The target is an orphan protein from Shewanella.

Target sequence: MLMTPEFATQITRKLMPDEELIAAVLNRPRGIFTCNILSLAEFHYFIQGTRQSLPSVNFSLLEQWLRETIGDRFLADQIAEIEAQDVCFIDKCKLTIPVVESRLLEAYSILELEKQD

The binder, an antibody Fv, starts as: VH: QVHLVQSGSELKKPGASVKVSCKASGYTSTNALYKWVRQAPGQGLEWMGWIITHNGRAAYAQGFTGRFVFSLDTSVDTAFLEISSLKTEDTGIYYCATLTLDPELPPILELIIRNVWGRGTLVTVSS VL: QSVLTQPPSASGTPGQSVNISCSGSSSNIGKLLVYWYQQLPGTAPKLLIYRNNKRPSGVPDRFSGSKSDTSASLAISGLRSEDEADYYCATYDVNLNTKLFGGGTKLTVL

Structure prediction before any mutation:
């Protein structure tokens, strides 16, 4: 079944300040900085890191945020499966990137064609 | 930069099967959404559904949940549409299209996608 | 058997303006965003207008879209011979839970 435009809009929306995911960036050499993530797209960019930065996020809070705030049960279940794996944090991030990207592609395929002004 | 090459025209009899291919070139990303669209002769376009390369997840529009199967061969960047038990009403042009995200750009909300279409594959089903 | 109704043909002369209509219902155009595609002979469709009235990069401003109630319109001003193509409207339908295309309009430039 295709994703509905209402659901696609919901999961890609820009969040209000009280709906943010709190995460951190480990920035070499300067240390740890808190960051506020206000959308699924921002999370996708955040979790990729950079040459100079390593993302840091609590996967239980991420799952809760996806389930309760973003409102995407399917994506939250996928993150729960990743969290349960016996692999290091970096590998969990590597597994998470394509899962979130795929969900954004689903939503954007609808929103490019379906979102009302 | 990204280019989709679809397989050539097919002439089939009712009851046969066909497999249309859609090969991506000029691109090395394996995570894309491939959409399929049908166009019957002299008619409009009809969305069939999509498949995502990362996990093979597919979704089919209503009316395409039976004889139509999307599949992938990611080793050669190719998506496939297979139609079984062909009927004369399956005659038409079948297009593939891809969506990808650019991972090197900041999230410029909902409008940053690369949307590329193949040239179409004519499938003719006649007795 | 398109839910979205377009005239089957339209025509104009170089330099003139033409409008192509798309009639739908409250379950599609009346609630949701309208898209227009251009299909040149022998080619795949190309996105021309998105979200009712916005143009992708590379689409000239002589193409414009509008929507009122349950109908949408594509306007082409300064008509050129290269505009000769099939034009399709598209939108989502909440009752059918799918994207729809209009039946298409063949534009001839005389």
């Amino acid at each position: 079944m295709l994703m509905t435009p209402e659901f696609a809009t919901q999961i890609t929306r820009k969040l209000m300040p009280d709906e943010e995911l709190i995460a951190a960036v480990l920035n070499r050499p300067r240390g740890i900085f808190t960051c506020n993530i206000l959308s699924l797209a921002e999370f996708h960019y955040f979790i990729q890191g950079t040459r100079q930065s390593l993302p840091s996020v609590n996967f239980s809070l991420l799952e809760q945020w996806l389930r309760e705030t973003i409102g995407d049960r399917f994506l939250a279940d996928q993150i729960a499966e990743i969290e349960a794996q016996d692999v290091c944090f970096i590998d969990k991030c590597k597994l998470t990137i394509p899962v979130v990207e795929s969900r954004l592609l689903e939503a954007y395929s609808i929103l490019e064609l379906e979102k009302q002004d | 930069q990204v280019h989709l090459v679809q397989s050539g025209s097919e002439l089939k009899k009712p009851g046969a099967s066909v497999k249309v291919s859609c090969k991506a070139s000029g691109y090395t990303s394996t995570n894309a959404l491939y959409k399929w669209v049908r166009q019957a002769p002299g008619q409009g376009l009809e969305w069939m559904g999509w498949i995502i390369t990362h996990n093979g997840r597919a979704a089919y529009a209503q009316g395409f949940t039976g004889r139509f199967v999307f599949s992938l061969d990611t080793s050669v960047d190719t998506a496939f549409l297979e139609i079984s038990s062909l009927k004369t009403e399956d005659t038409g042009i079948y297009y593939c299209a891809t969506l990808t995200l650019d991972p090197e750009l900041p999230p410029i909300l909902e409008l940053i996608i690369r949307n590329v279409w193949g040239r179409g594959t004519l499938v003719t089903v006649s007795s | 058997q398109s839910v979205l109704t377009q005239p089957p043909s339209a025509s104009g002369t170089p330099g003139q303006s033409v409008n192509i209509s798309c009639s739908g219902s409250s379950s599609n155009i009346g609630k949701l965003l309208v898209y227009w595609y251009q299909q040149l002979p022998g080619t795949a469709p190309k996105l021309l207008i998105y979200r009712n009235n916005k143009r992708p990069s590379g689409v000239p401003d002589r193409f414009s879209g509008s929507k009122s109630d349950t109908s949408a319109s594509l306007a082409i001003s300064g008509l050129r011979s290269e505009d000769e193509a099939d034009y399709y409207c598209a939108t989502y339908d909440v009752n059918l839970n799918t994207k729809l295309f209009g039946g298409g309009t063949k534009l001839t430039v005389l």

The site centers on the target helix from P98 to L111 and the loop after it, E112 to Q116. It also takes in the N-terminal stretch M1 to E6 and helical residues around Y45 and F74.

Binder residues are marked heavy or light, and all others belong to the target. Numbering is sequential along each chain and follows no antibody scheme. All structures and binding outcomes here are computed estimates, untested by experiment.

## Trial 1: heavy 103

As long as heavy P103→W is included, the binder is predicted to outbind the running best, here the starting design. The proline, in CDR-H3, only grazes Q48. Tryptophan lies against A41 and Y45 and hydrogen-bonds to H44, while heavy L109 replaces heavy P107 against Y45. A broad ring with a hydrogen-bond donor seems to suit this partly aromatic patch. The substitution is carried forward.

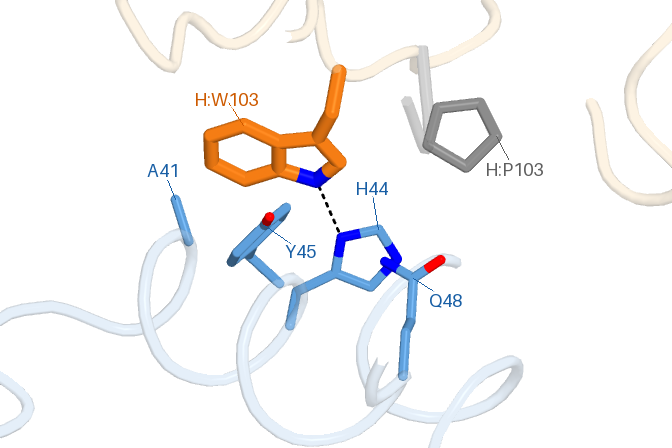
Heavy P103→W near target A41, H44, Y45 and Q48, with the old binder laid onto the new pose (old side chain gray, new orange, target residues blue). Throughout, dashed lines are the polar contacts of just the one model drawn; some don't hold up in repeat predictions, and the text doesn't count them.

## Trial 2: heavy 113

Heavy I113→F — predicted call: no real difference. This CDR-H3 isoleucine touches Y108 and L113 and shares a backbone hydrogen bond with K115. Phenylalanine keeps only Y108, and heavy L101 trades Y108 for E101. The contacts do not explain why these losses cost so little. Isoleucine stays.

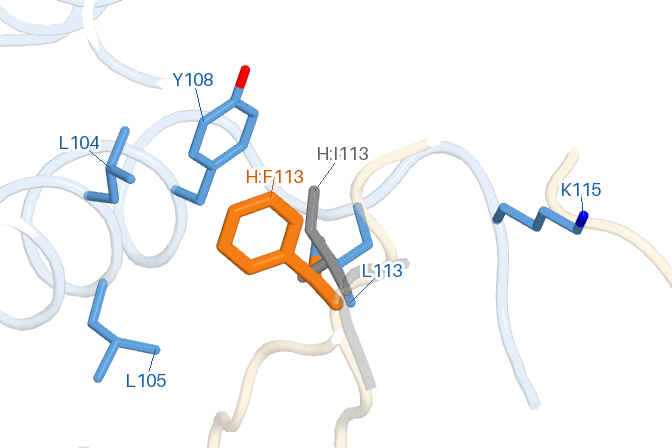
Heavy I113→F with target Y108, L113 and K115.

## Trial 3: heavy 100 and 103

With heavy T100→Y + heavy W103→V in place, the modeled binder engages the target far worse than the running best does. Heavy 100 only brushes L105 with either side chain. Valine loses the tryptophan's hold on A41, H44 and Y45, although heavy L111 now reaches A41. The missing ring is the likelier cause, but neither substitution is tested alone. Both are dropped.

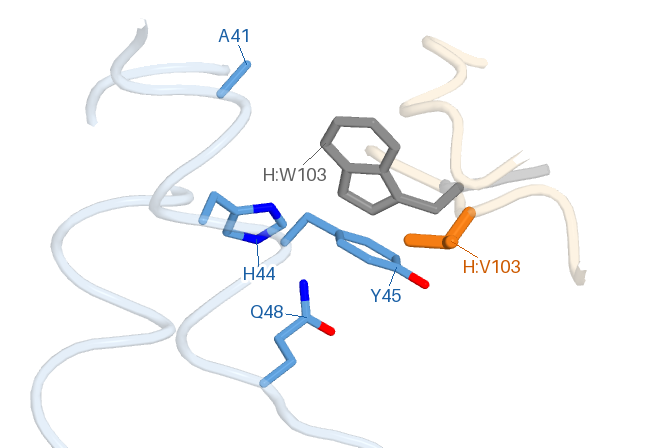
Heavy W103→V with target A41, H44, Y45 and Q48.

## Trial 4: heavy 110

Once heavy E110→W is introduced, the binder is expected to bind more loosely. The CDR-H3 glutamate rests against K115 and forms a salt bridge with it. Tryptophan keeps the touch but cannot pair with the charge, suggesting that bulk alone does not replace a polar interaction here. Glutamate stays.

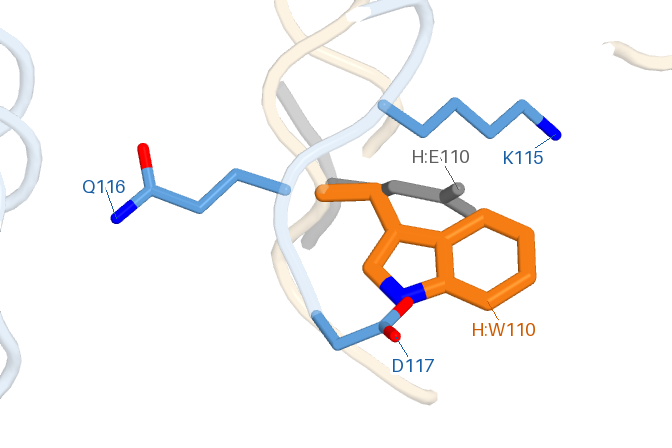
Heavy E110→W with target K115, Q116 and D117.

## Trial 5: heavy 99 and light 50

According to the prediction, heavy L99→A + light Y50→F makes the binder worse at holding the target. The CDR-H3 leucine sits against L105, Y108 and S109, a surface alanine hardly reaches. In the light framework, phenylalanine meets E114 and Q116, where tyrosine only skimmed E112 and E114. Heavy E104 gains a salt bridge to K115, but heavy I52 leaves S102 and heavy R57 leaves F74. Lost helix packing may outweigh the gains, though the two effects are not separated. Neither is kept.

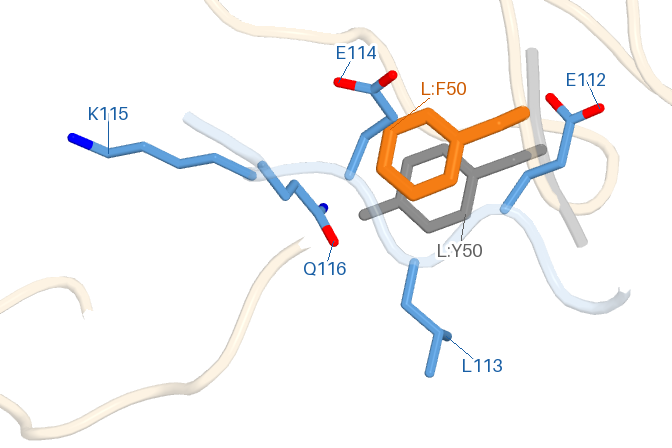
Light Y50→F beside the target loop from E112 to Q116.

## Trial 6: heavy 31 and 99

As long as heavy N31→H + heavy L99→F is included, the binder is predicted to fall far short of the running best. The CDR-H1 asparagine hydrogen-bonds to S102, and the leucine fits against the same helix. The variant cannot be placed reliably, so its contacts are unknown. Crowding by either larger ring is only a guess. Both are dropped.

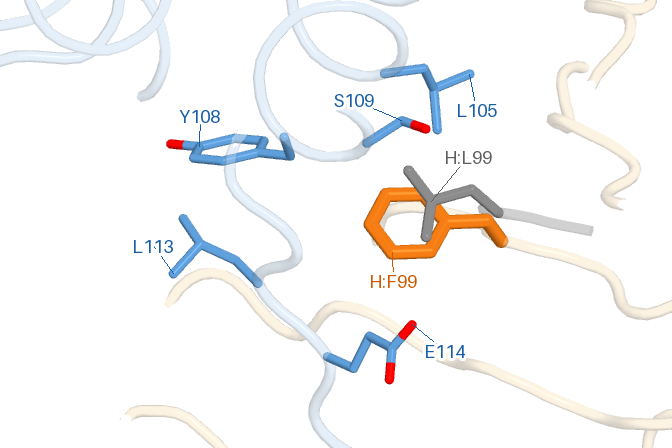
Heavy L99→F with target L105, Y108 and S109.

## Trial 7: heavy 57

With heavy R57→D in place, predicted engagement is worse than for the running best. This CDR-H2 arginine leans on F74 and pairs with E106, despite the like charge of R103 nearby. Aspartate holds no lasting contact, the pose shifts, and the links from heavy E110 to K115 and light Y37 to E112 break. A short acid probably cannot reach F74 and is repelled by E106. Arginine stays.

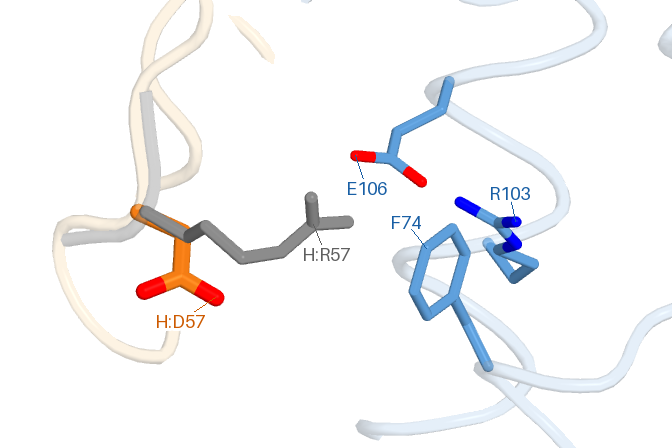
Heavy R57→D with target F74, R103 and E106.

## Trial 8: light 56

Once light P56→K is introduced, the binder is computed to bind more tightly. The CDR-L2 proline scarcely reaches E114, whereas lysine lies against it. Greater reach and a positive charge beside an acid plausibly help, although no salt bridge appears. The substitution joins the running best.

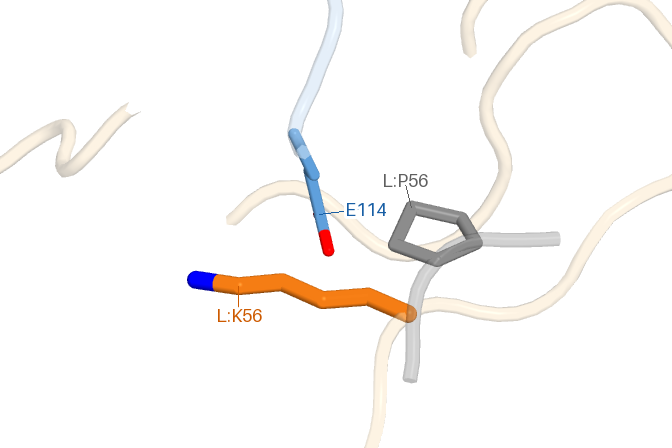
Light P56→K with target E114.

## Trial 9: light 32 and 94

According to the prediction, light L32→Y + light V94→S makes the binder far better at holding the target. In CDR-L1, leucine has no stable partner, while tyrosine covers P5 and E6 and hydrogen-bonds to E6. In CDR-L3, serine gives up valine's faint touch on E6, and light Y92 loses I110. The tyrosine's ring and hydroxyl offer the likeliest explanation, but its share is not isolated. Both are carried forward.

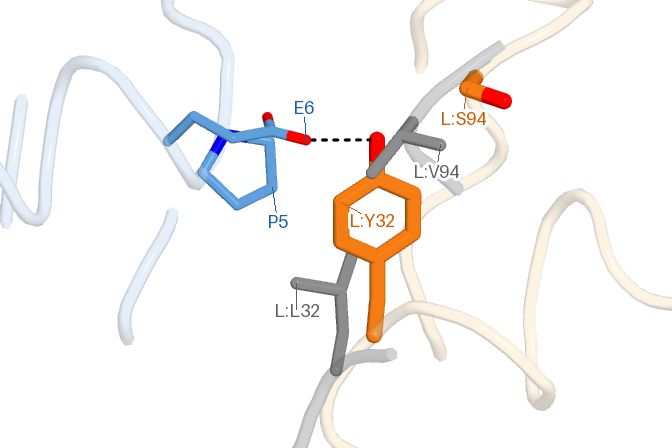
Light L32→Y + light V94→S with target P5 and E6.

## Trial 10: heavy 110

As long as heavy E110→H is included, the binder is expected to track the running best closely. Histidine gives up the salt bridge to K115 but touches K115 and D117 and hydrogen-bonds to D117. Heavy E104 takes over the pairing with K115. These polar replacements may explain why histidine is tolerated where tryptophan is not. Glutamate stays.

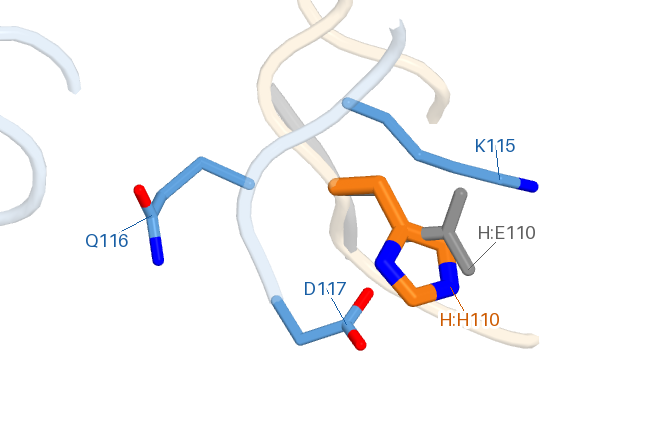
Heavy E110→H with target K115, Q116 and D117.

## Trial 11: heavy 33

Heavy L33→Q — predicted call: far worse. The CDR-H1 leucine nestles against L105 and S109, while glutamine offers only a hydrogen bond to S109. Farther off, contacts rearrange, with heavy I113 and light S57 losing interactions with E114. A polar amide seems a poor partner for the nonpolar surface at L105. Leucine stays.

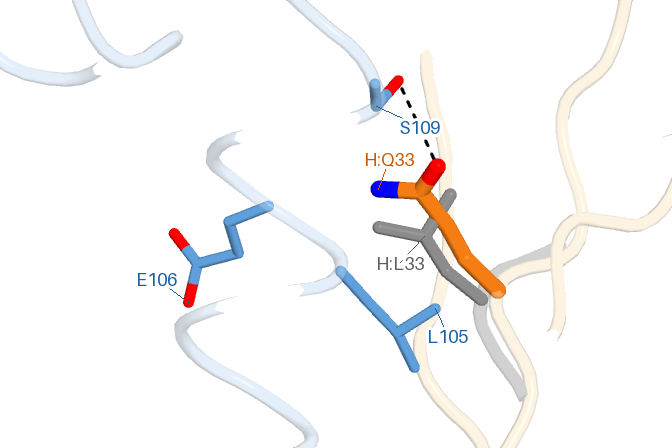
Heavy L33→Q with target L105, E106 and S109.

## Trial 12: heavy 112 and light 97

With heavy I112→L + light N97→H in place, modeled engagement is far worse than for the running best. Heavy 112, in CDR-H3, goes from grazing E114 and K115 to grazing K115 alone. Light 97, in CDR-L3, brushes L2 either way. Heavy I113 loses packing against E114, and heavy N31 gains a hydrogen bond to E101. Such small changes do not explain so large a loss. Neither is kept.

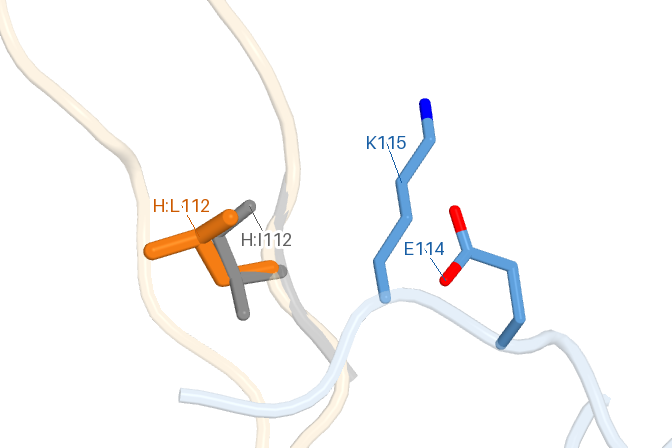
Heavy I112→L with target E114 and K115.

## Trial 13: heavy 105

Once heavy L105→E is introduced, the binder is predicted to bind about as before. Both side chains reach from CDR-H3 to Y45. Glutamate adds a hydrogen bond there, while heavy W47 loses L2. The cost of partly burying a charge may cancel the new bond. Leucine stays.

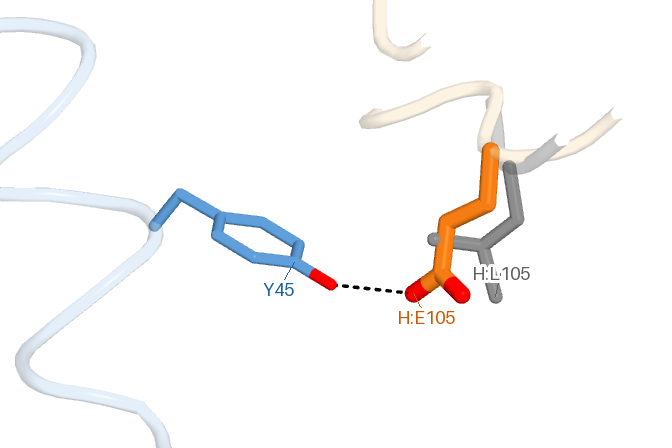
Heavy L105→E with target Y45.

## Trial 14: heavy 109

According to the prediction, heavy L109→P makes the binder no better or worse at holding the target. Proline meets Y45 as leucine does, so this part of CDR-H3 apparently accepts a smaller, stiffer residue. The running best is unchanged.

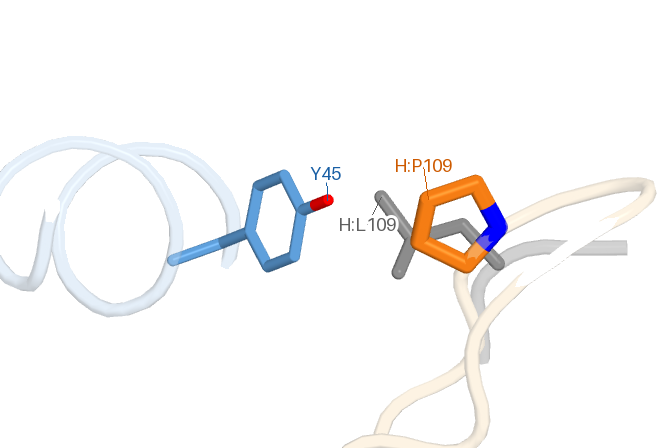
Heavy L109→P with target Y45.

## Trial 15: light 31 and 99

As long as light K31→R + light K99→H is included, the binder is expected to underperform the running best. In CDR-L1, arginine turns a marginal contact with E6 into a salt bridge. In CDR-L3, the mostly neutral histidine touches E112 but loses lysine's salt bridge to it. Light S57 also loses its hydrogen bond to E114. The loop's acids may matter more than the new pairing, though the substitutions are not separated. Both are dropped.

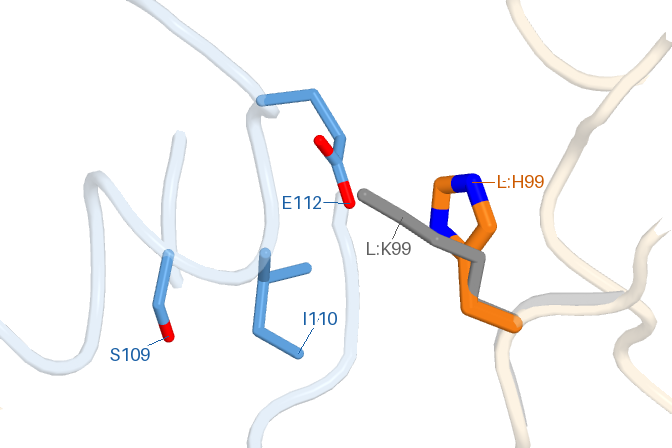
Light K99→H with target S109, I110 and E112.

## Trial 16: heavy 55 and 115

Heavy N55→D + heavy N115→V — predicted call: about the same. Heavy 55, in CDR-H2, skims Q78 in both forms, and heavy 115, in CDR-H3, has no consistent partner in either. Heavy W47 and heavy L99 lose some packing without evident cost. Neither substitution is kept.

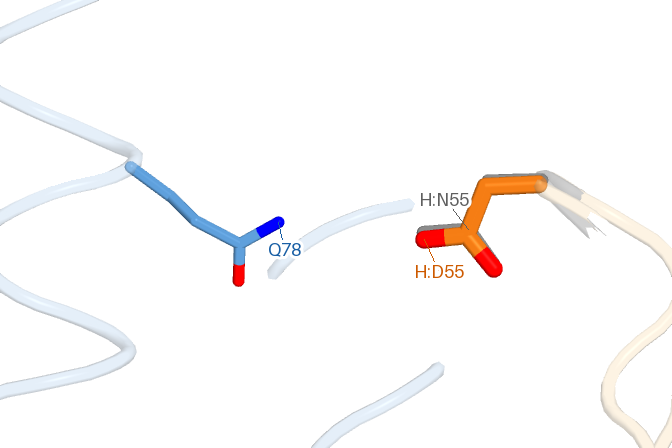
Heavy N55→D, from the paired substitution, with target Q78.

## Trial 17: heavy 55

With heavy N55→D alone in place, the target is predicted to be engaged about as well as by the running best. The faint contact with Q78 fades, suggesting that it contributes little, and that heavy N115→V is also near neutral in the preceding pair. Asparagine stays.

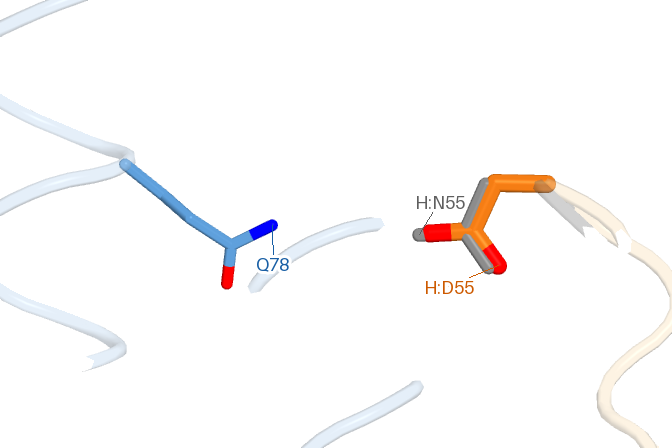
Heavy N55→D with target Q78.

## The resulting design

The overall best comes from trial 9 and carries heavy P103→W + light L32→Y + light P56→K + light V94→S. It is predicted to bind far better than the starting design, and its interface is modeled with confidence.

Final sequence: VH: QVHLVQSGSELKKPGASVKVSCKASGYTSTNALYKWVRQAPGQGLEWMGWIITHNGRAAYAQGFTGRFVFSLDTSVDTAFLEISSLKTEDTGIYYCATLTLDWELPPILELIIRNVWGRGTLVTVSS VL: QSVLTQPPSASGTPGQSVNISCSGSSSNIGKYLVYWYQQLPGTAPKLLIYRNNKRKSGVPDRFSGSKSDTSASLAISGLRSEDEADYYCATYDSNLNTKLFGGGTKLTVL

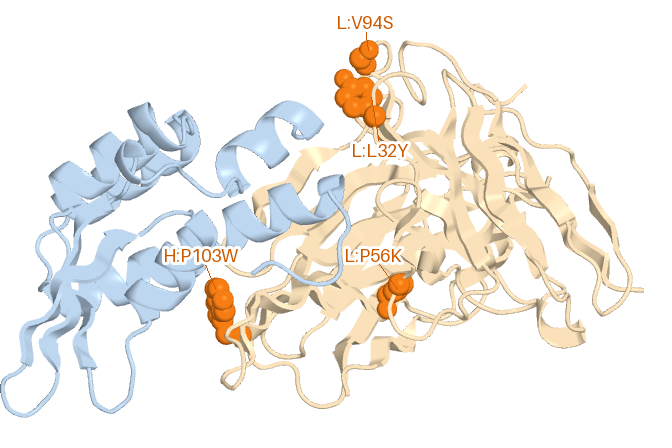
The whole final complex, target pale blue and binder pale orange, with side chains that differ from the start as orange spheres.

## What this target wants

Along the central helix, the predictions favor medium-sized nonpolar side chains: heavy L33, heavy L99 and heavy L101 together cover L105, Y108 and S109. Polar partners flank them, with heavy N31 at S102 and a long, positive heavy R57 at E106. The patch at A41, H44 and Y45 favors tryptophan at heavy 103.

At the target's loop, the favored design complements the charges, placing light K99 at E112, light K56 at E114 and heavy E110 at K115, where histidine also serves. At P5 and E6 it presents a hydrogen-bonding aromatic, light Y32, tested only alongside light S94.

The substitutions tried at heavy 55, 105, 109, 113 and 115 change little. The predictions disfavor a polar amide at heavy 33, an acid at heavy 57 and tryptophan at heavy 110. Paired trials also caution against resizing heavy 99, shrinking heavy 103, removing the charge at light 99, or assuming that mild-looking changes at heavy 112 and light 97 are safe. A new hydrogen bond or salt bridge need not improve predicted binding when existing packing or charge pairing is lost with it.